# Substitutions in a nanobody against a Cytophagia DUF4377 protein

The starting design is a 122-residue nanobody (VHH) that has no reliably predicted position on its target, a DUF4377 domain-containing protein from Cytophagia. All structures and binding effects described here are computed predictions, not laboratory measurements.

Target sequence: MAKRAFLLLFFLLGSLSCSDNDIDIVEVEATVEDVRDVPGFEDCAWLLLFNGQQYKPSYLPPSYQEDGLQVRAKVELLTESASCNSSLELLRIEQIALAN

Starting nanobody: QVQLQESGGGLVQPGGSLRLSCAASGYTLSSFRMNWVRQAPGEGREWVSGIGGELGSTYYADSVKGRFTIARDNVKNTLYLLMDSLKSDDTAVYYCARLFITKATKTAEYYWGQGTQVTVSS

Predicted complex (target, then binder):
């Protein structure tokens, strides 16, 4: 839904719409979860919890690798399942900051 | 309390089709990533297909891609698996499932129903 989008973006040059522009990126407040000691999820390592669901980030910067950390992130939900577990949805973090 | 109820399985000939349904009560399916998994006799659980919660993106195991279609009806709060071109290897009990990891106990919980049997035989 929000993924389609539209966007705030702009157009200035009048030549190019950035087709993969902001329409696929959502801002969320999430909790970082360390799942390395959960049986069957050792390879997933770090997940983001938001909207009642865990997602696998393709990359989580080491400075945010703290279990329970509250973050605000701009993420792109990808159309693939996480390689560590097919039941998890994959995302890419575009921006991340502490939530306070 | 969350409850999932699968239905629509049956006996079918190779090349046939079935539509599986999963009715949910106790929560809204569109809020979560939902999955179909299957288990053949004497084998482990195999993930078949998934549908993302908010965006509704669909995902398929290579073994079913092009033959199976996952869908969700948000009004009826019901998940579907449309299975075409069925093969004997598709014989299994099929479950709709949700995965949730509980950080406090470091455990993974799979919520699923009783399953529905699909049998493909000539």

Residues are numbered sequentially along each chain, not by an antibody scheme. Each design is made from the best design so far and compared with it, and its substitutions carry forward only if it ranks higher.

## 1. S57Y

S57Y in CDR2 ranks higher and is kept. The nanobody now takes a defined position, with Y57 lying against target L77. The aromatic ring probably covers this leucine in a way that a small serine cannot.

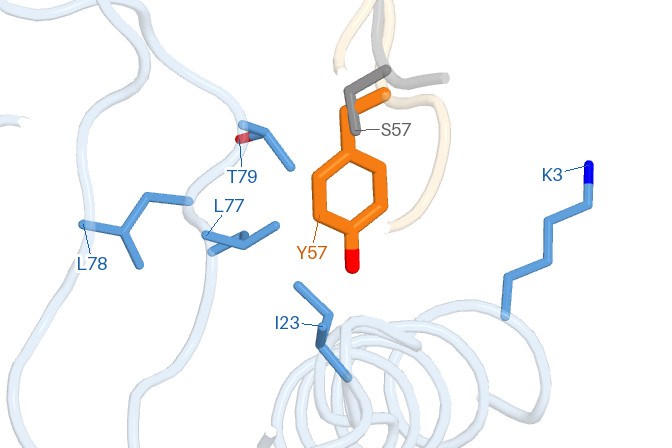
S57Y with target I23, L77, L78 and T79, showing the old side chain in gray, the new one in orange and target residues in blue. Only one of the repeated predictions is pictured each time, with dashes for its possible hydrogen bonds; some don't hold up in repeat predictions, and the text doesn't count them.

## 2. R33K

With R33K in CDR1, predicted affinity is about the same, so arginine stays. Both residues hydrogen bond to the backbone of target S86 and, through their own backbone, to target Q53. Lysine gives up a hydrogen bond to target S81 but settles against S87 and E89, apparently an even trade.

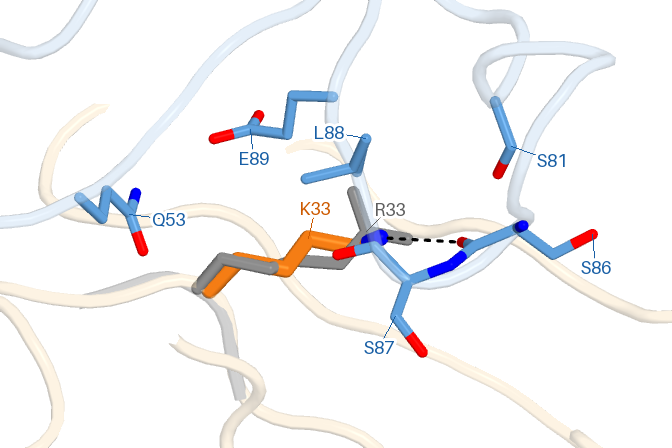
R33K with target Q53, S81, S86, S87 and E89.

## 3. L99W/Y110N

The CDR3 pair L99W/Y110N ranks lower, and the nanobody's placement becomes uncertain. Beforehand, binder L99 nestles among target F41, S87 and L88, while binder Y110 hydrogen bonds to that same serine. Tryptophan may be too bulky and asparagine too short, but their effects cannot be separated here.

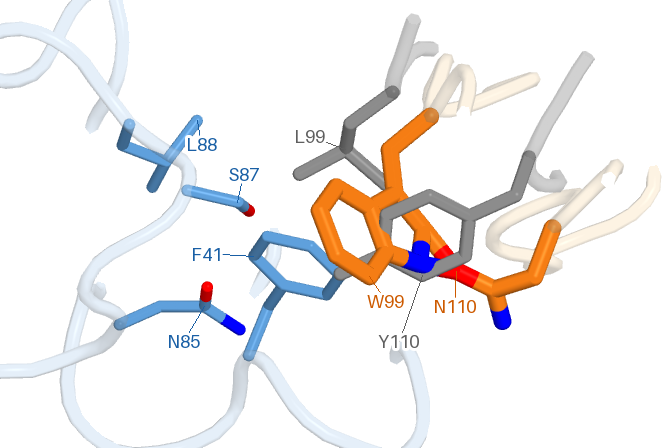
L99W/Y110N with target F41, N85, S87 and L88.

## 4. T107W

Predicted affinity decreases with T107W in CDR3. Threonine only grazes target V38, and the much larger tryptophan does no more. The contacts do not explain the decrease.

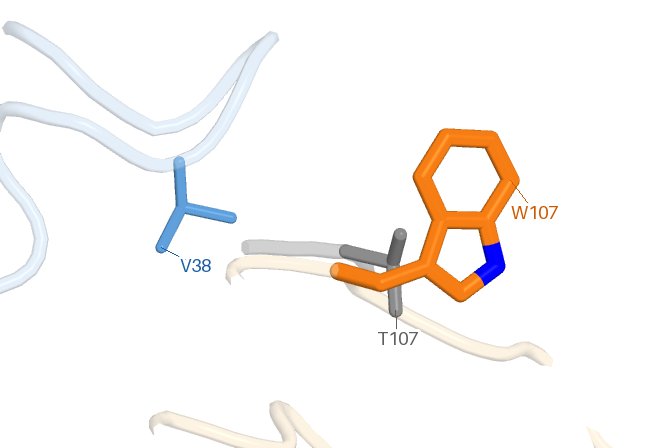
T107W beside target V38, with the old binder laid onto the new pose.

## 5. R33P/Y57R

Combining R33P in CDR1 with Y57R in CDR2 gives a design that ranks lower and has no dependable pose. Proline lacks both a backbone NH and a polar side chain, so it is unlikely to preserve the hydrogen bonds from binder R33 to target Q53, S81 and S86. Y57R also replaces the ring on target L77 with a charged group. Either change could be responsible.

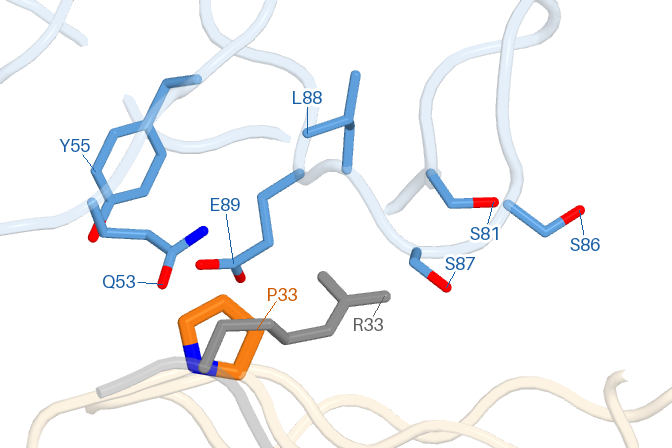
R33P with target Q53, S81, S86 and S87.

## 6. L99Y

L99Y ranks lower. Leucine's fit against target F41, S87 and L88 gives way to an uncertain placement, as it does in the design containing tryptophan. This time position 99 changes alone, which suggests that the site suits a branched aliphatic side chain better than a long, flat aromatic one.

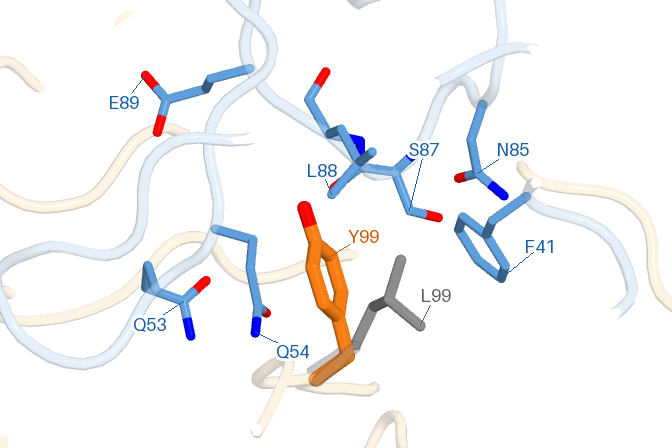
L99Y laid onto the earlier design's pose, with target F41, Q53, S87 and L88.

## 7. E54I

E54I in CDR2 increases predicted affinity and joins Y57 in the best design so far. Glutamate hydrogen bonds to target N51 and rests on L77. Isoleucine drops the hydrogen bond and contacts both target F50 and L77. A hydrophobic side chain probably suits this pair because it covers them without the cost of stripping water from a charge.

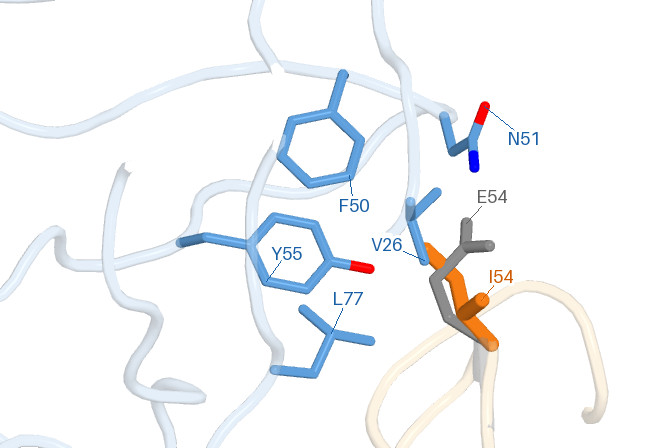
E54I with target V26, F50, N51, Y55 and L77.

## 8. R33K/Y110K

R33K/Y110K ranks higher, and both lysines carry forward. Binder K33 keeps the hydrogen bond to the backbone of target S86, adds one to the backbone of S87 and lies against E89, while arginine's contacts with target Q53 and S81 go. Binder Y110 only brushes target F41, N85 and S87, and K110 has no consistent partner.

Elsewhere in CDR3, I101 gains contact with target V35 and Q54, while binder K103 loses a salt bridge to target D37. This comparison alone cannot assign the gain to either lysine.

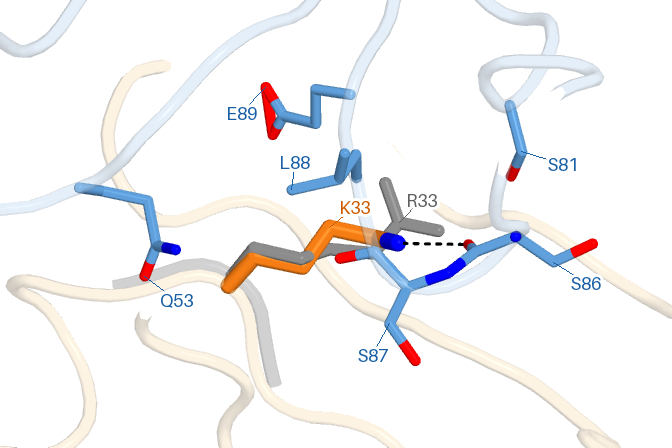
R33K with target Q53, S81, S86, S87, L88 and E89.

## 9. K110Y

Restoring tyrosine with K110Y decreases predicted affinity. The ring makes only glancing contact with target N85 and S87, while binder F100 loses target G52 and binder I101 loses target V35. Because K33 is unchanged, this isolates a benefit from K110. The effect seems indirect, perhaps through how the rest of CDR3 sits.

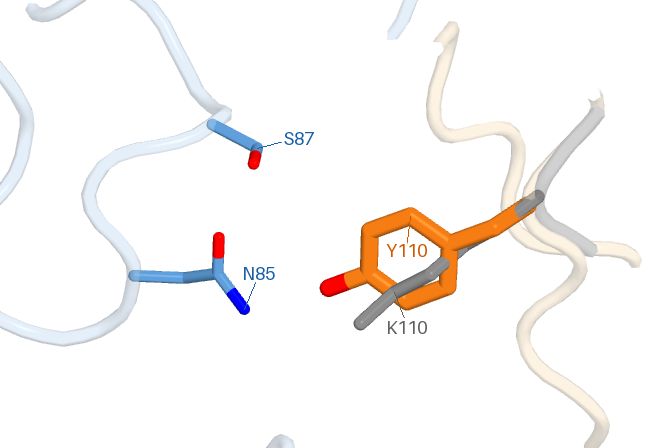
K110Y with target N85 and S87.

## 10. G52K

G52K in the binder's CDR2 ranks far lower. The glycine just reaches target E89, so lysine might seem to offer a salt bridge, yet the complex no longer has a reliable arrangement. There may be no room for a long side chain, or the loop may need glycine's backbone freedom.

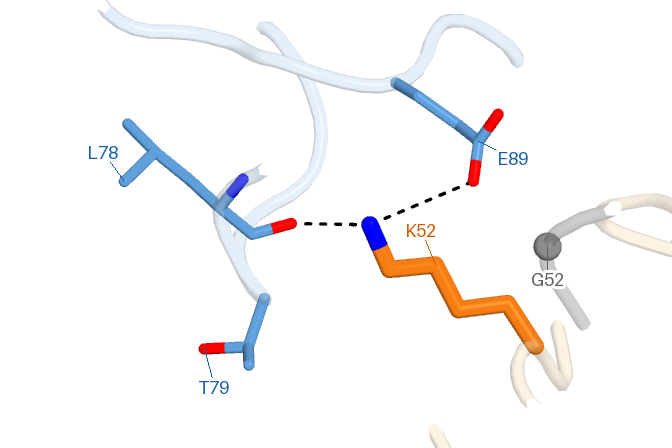
Binder G52K with target L78, T79 and E89.

## 11. K103D/T107I

Predicted affinity decreases sharply with K103D/T107I in CDR3, and no clear pose remains. Binder K103 runs along target E33, D34 and V35, hydrogen bonds to the D34 backbone and forms a salt bridge with D67. Aspartate would probably be repelled by this acidic patch. Binder T107 has only marginal contact with target V38, but its substitution may contribute too.

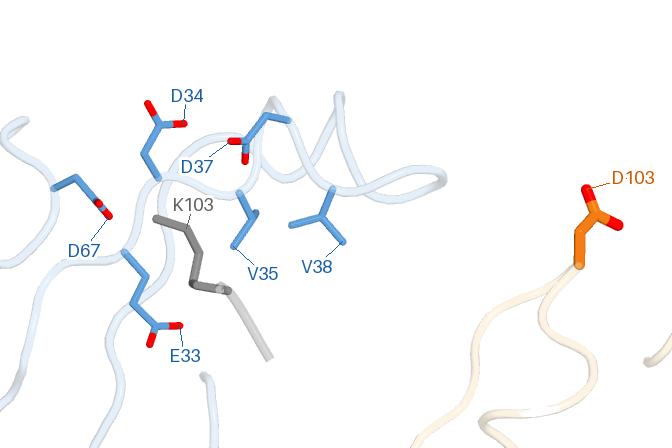
K103D laid onto the earlier design's pose, with target E33, D34, V35 and D67.

## 12. I101V

I101V in CDR3 ranks lower. Valine retains the contacts with target V38, F41 and Q54, including the backbone hydrogen bond to Q54, but no longer reaches V35. Neighboring binder F100 also loses target L49. Isoleucine's one extra carbon appears to help fill this hydrophobic site.

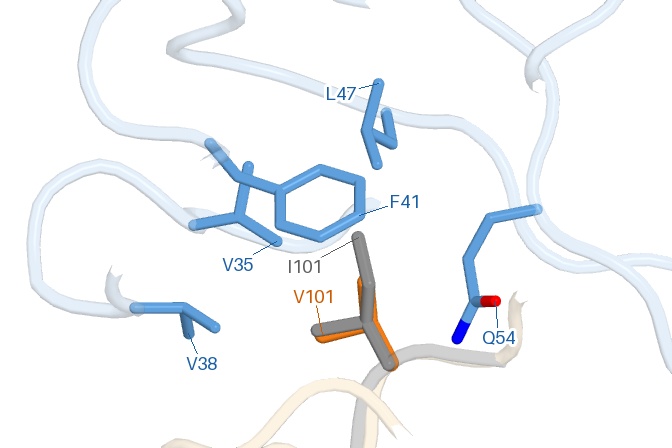
I101V with target V35, V38, F41 and Q54.

## 13. Y57S/F100A

Y57S/F100A brings a large decrease in predicted affinity. Binder Y57 hydrogen bonds to target D24 and covers L77, L78 and T79, whereas serine scarcely reaches T79. Binder F100 lies across target L49, G52 and Q54, whereas alanine makes no lasting contact.

Binder K33 gains a hydrogen bond to target S81, but binder N35, I54 and L99 lose interactions with target S87, F50 and Q53, respectively. Removing both rings seems to loosen the wider interface, though each one's share is unknown.

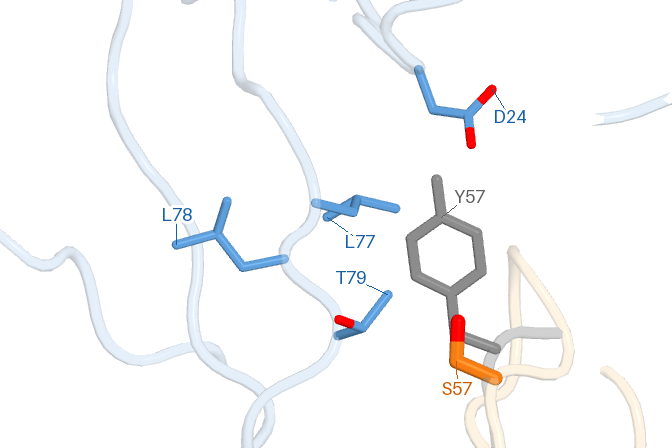
Y57S with target D24, L77, L78 and T79.

## 14. I54D

With I54D, the design ranks far lower. Aspartate leaves target F50 and L77 and only skims N51. Both acidic residues seen at binder position 54 fare worse than isoleucine, supporting the idea that this patch prefers a nonpolar partner.

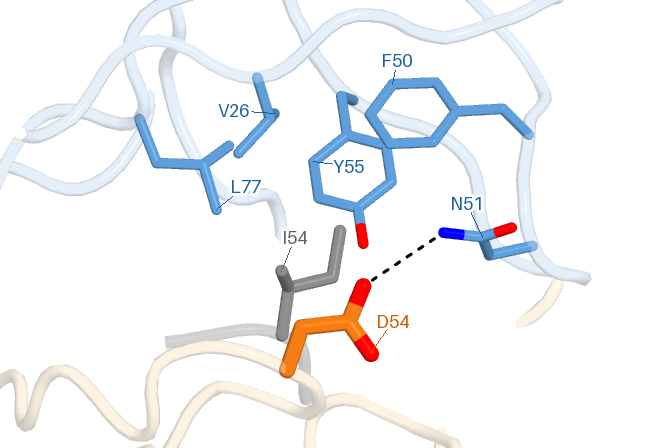
I54D with target F50, N51 and L77.

## 15. G53Y/F100Y

G53Y in CDR2 together with F100Y in CDR3 decreases predicted affinity steeply. Binder position 53 moves from faint contact with target E89 to resting on N51. Binder Y100 keeps phenylalanine's partners, target L49, G52 and Q54, while binder L99 loses target L88. These modest shifts do not readily explain so large a drop. Replacing glycine may strain CDR2, or the added hydroxyl at 100 may be poorly accommodated.

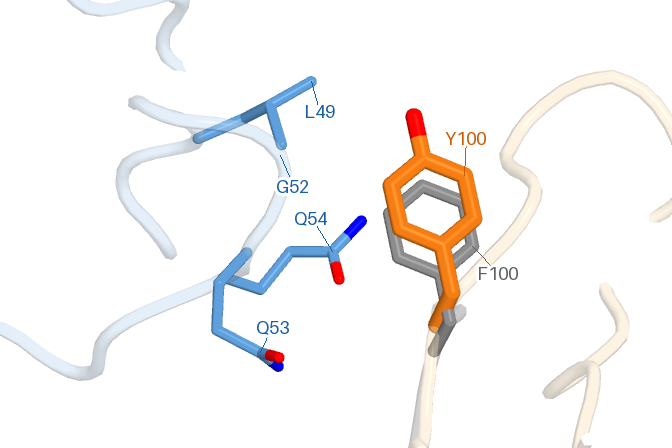
F100Y with target L49, G52, Q53 and Q54.

## 16. L99N/T107S

L99N/T107S ranks much lower and cannot be placed with confidence. Binder L99 contacts target F41, S87 and L88, and its backbone hydrogen bonds to Q53. Asparagine is similar in size but polar, probably a poor match for the two hydrophobic partners. The change at binder 107, on the fringe of target V38, looks milder but is not tested separately.

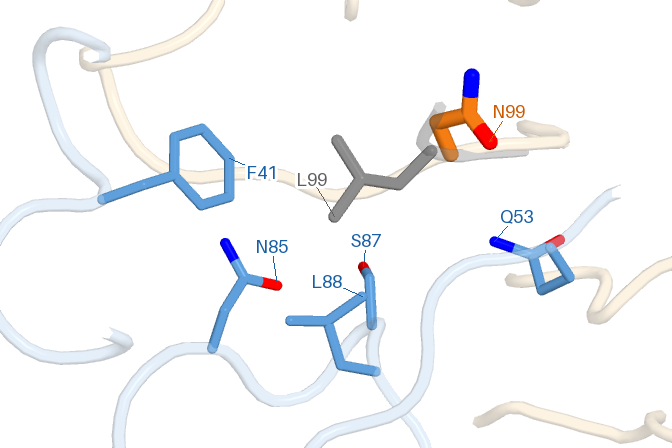
L99N laid onto the earlier design's pose, with target F41, Q53, S87 and L88.

## 17. I101H

I101H greatly decreases predicted affinity and leaves the pose unresolved. Isoleucine fits against target V35, V38, F41 and Q54, a mostly nonpolar surface. Histidine's flat, polar ring likely mismatches it in both shape and chemistry, consistent with the smaller penalty for valine.

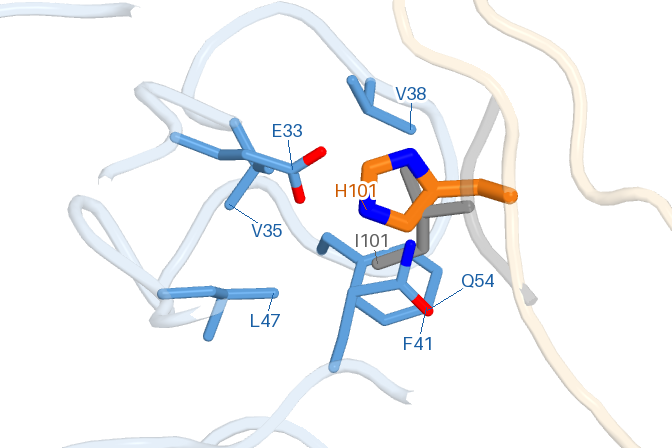
I101H with target V35, V38, F41, L47 and Q54.

## 18. N35S/Y59D

N35S in CDR1 paired with Y59D in CDR2 ranks lower. Binder N35 sits against target S87, which serine hardly reaches. Binder Y59 hydrogen bonds to the backbone of target L78 and spans T79, E80 and E89. Aspartate instead hydrogen bonds to target S81, bringing a negative charge into an acidic neighborhood.

Nearby contacts reshuffle: among other changes, binder Y57 gains target E80 but loses its bond to D24, and binder I54 loses target F50. The missing ring is a plausible cause, although N35S may also matter.

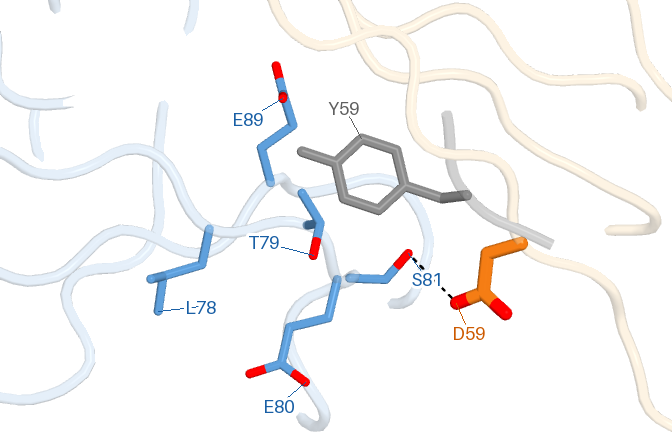
Y59D with target L78, T79, E80, S81 and E89.

## 19. F100T

Predicted affinity decreases with F100T. Threonine loses target L49 and retains only light contact with G52 and Q54. Binder F32 and K33 gain interactions with target Q53, but these apparently do not make up for the broad face of the phenylalanine ring.

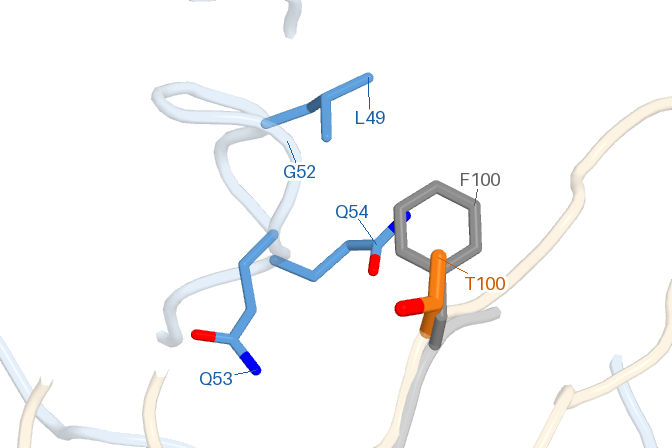
F100T with target L49, G52, Q53 and Q54.

## The best design and what the target wants

Design 8 is the best overall. It carries R33K/E54I/S57Y/Y110K and ranks far higher than the start, with a moderately confident predicted interface.

Final nanobody: QVQLQESGGGLVQPGGSLRLSCAASGYTLSSFKMNWVRQAPGEGREWVSGIGGILGYTYYADSVKGRFTIARDNVKNTLYLLMDSLKSDDTAVYYCARLFITKATKTAEKYWGQGTQVTVSS

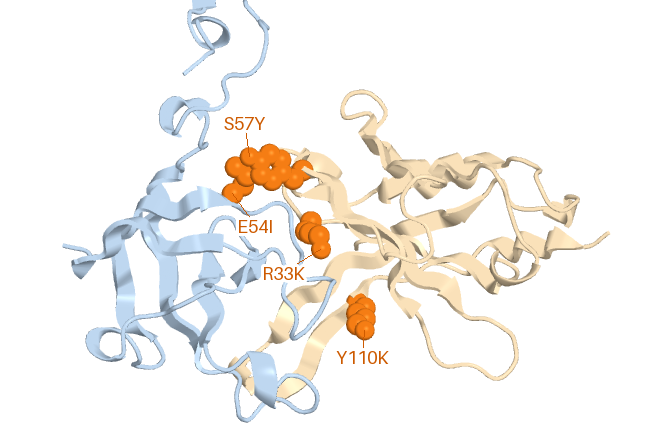
The whole final complex, with the target in pale blue, the binder in pale orange and side chains that differ from the start as orange spheres.

The predictions favor a closely fitted hydrophobic stretch in CDR3: L99 against target F41 and L88, F100 across target L49, G52 and Q54, and I101 against target V35, V38 and F41. Backbone hydrogen bonds tie this stretch to target Q53 and Q54. Farther along, binder K103 and K106 pair with target D67 and D37, though K106 is never varied. Lysine is also preferred to tyrosine at binder position 110, despite making no steady contact.

In CDR2, the predictions favor isoleucine at 54 for target F50 and L77, tyrosine at 57 along target L77 to T79, and glycine over lysine at binder position 52. Support for binder G53 and Y59 comes only from paired substitutions. In CDR1, K33 hydrogen bonds to the backbone of target S86 and S87, although arginine does about as well when that position alone is changed.

The changes to avoid, by these predictions, are acidic residues at binder position 54, large aromatics at 99, and smaller or more polar side chains at 100 and 101. Tryptophan at 107 is also disfavored, and so, probably, is a negative charge at 103, facing the target's acidic patch.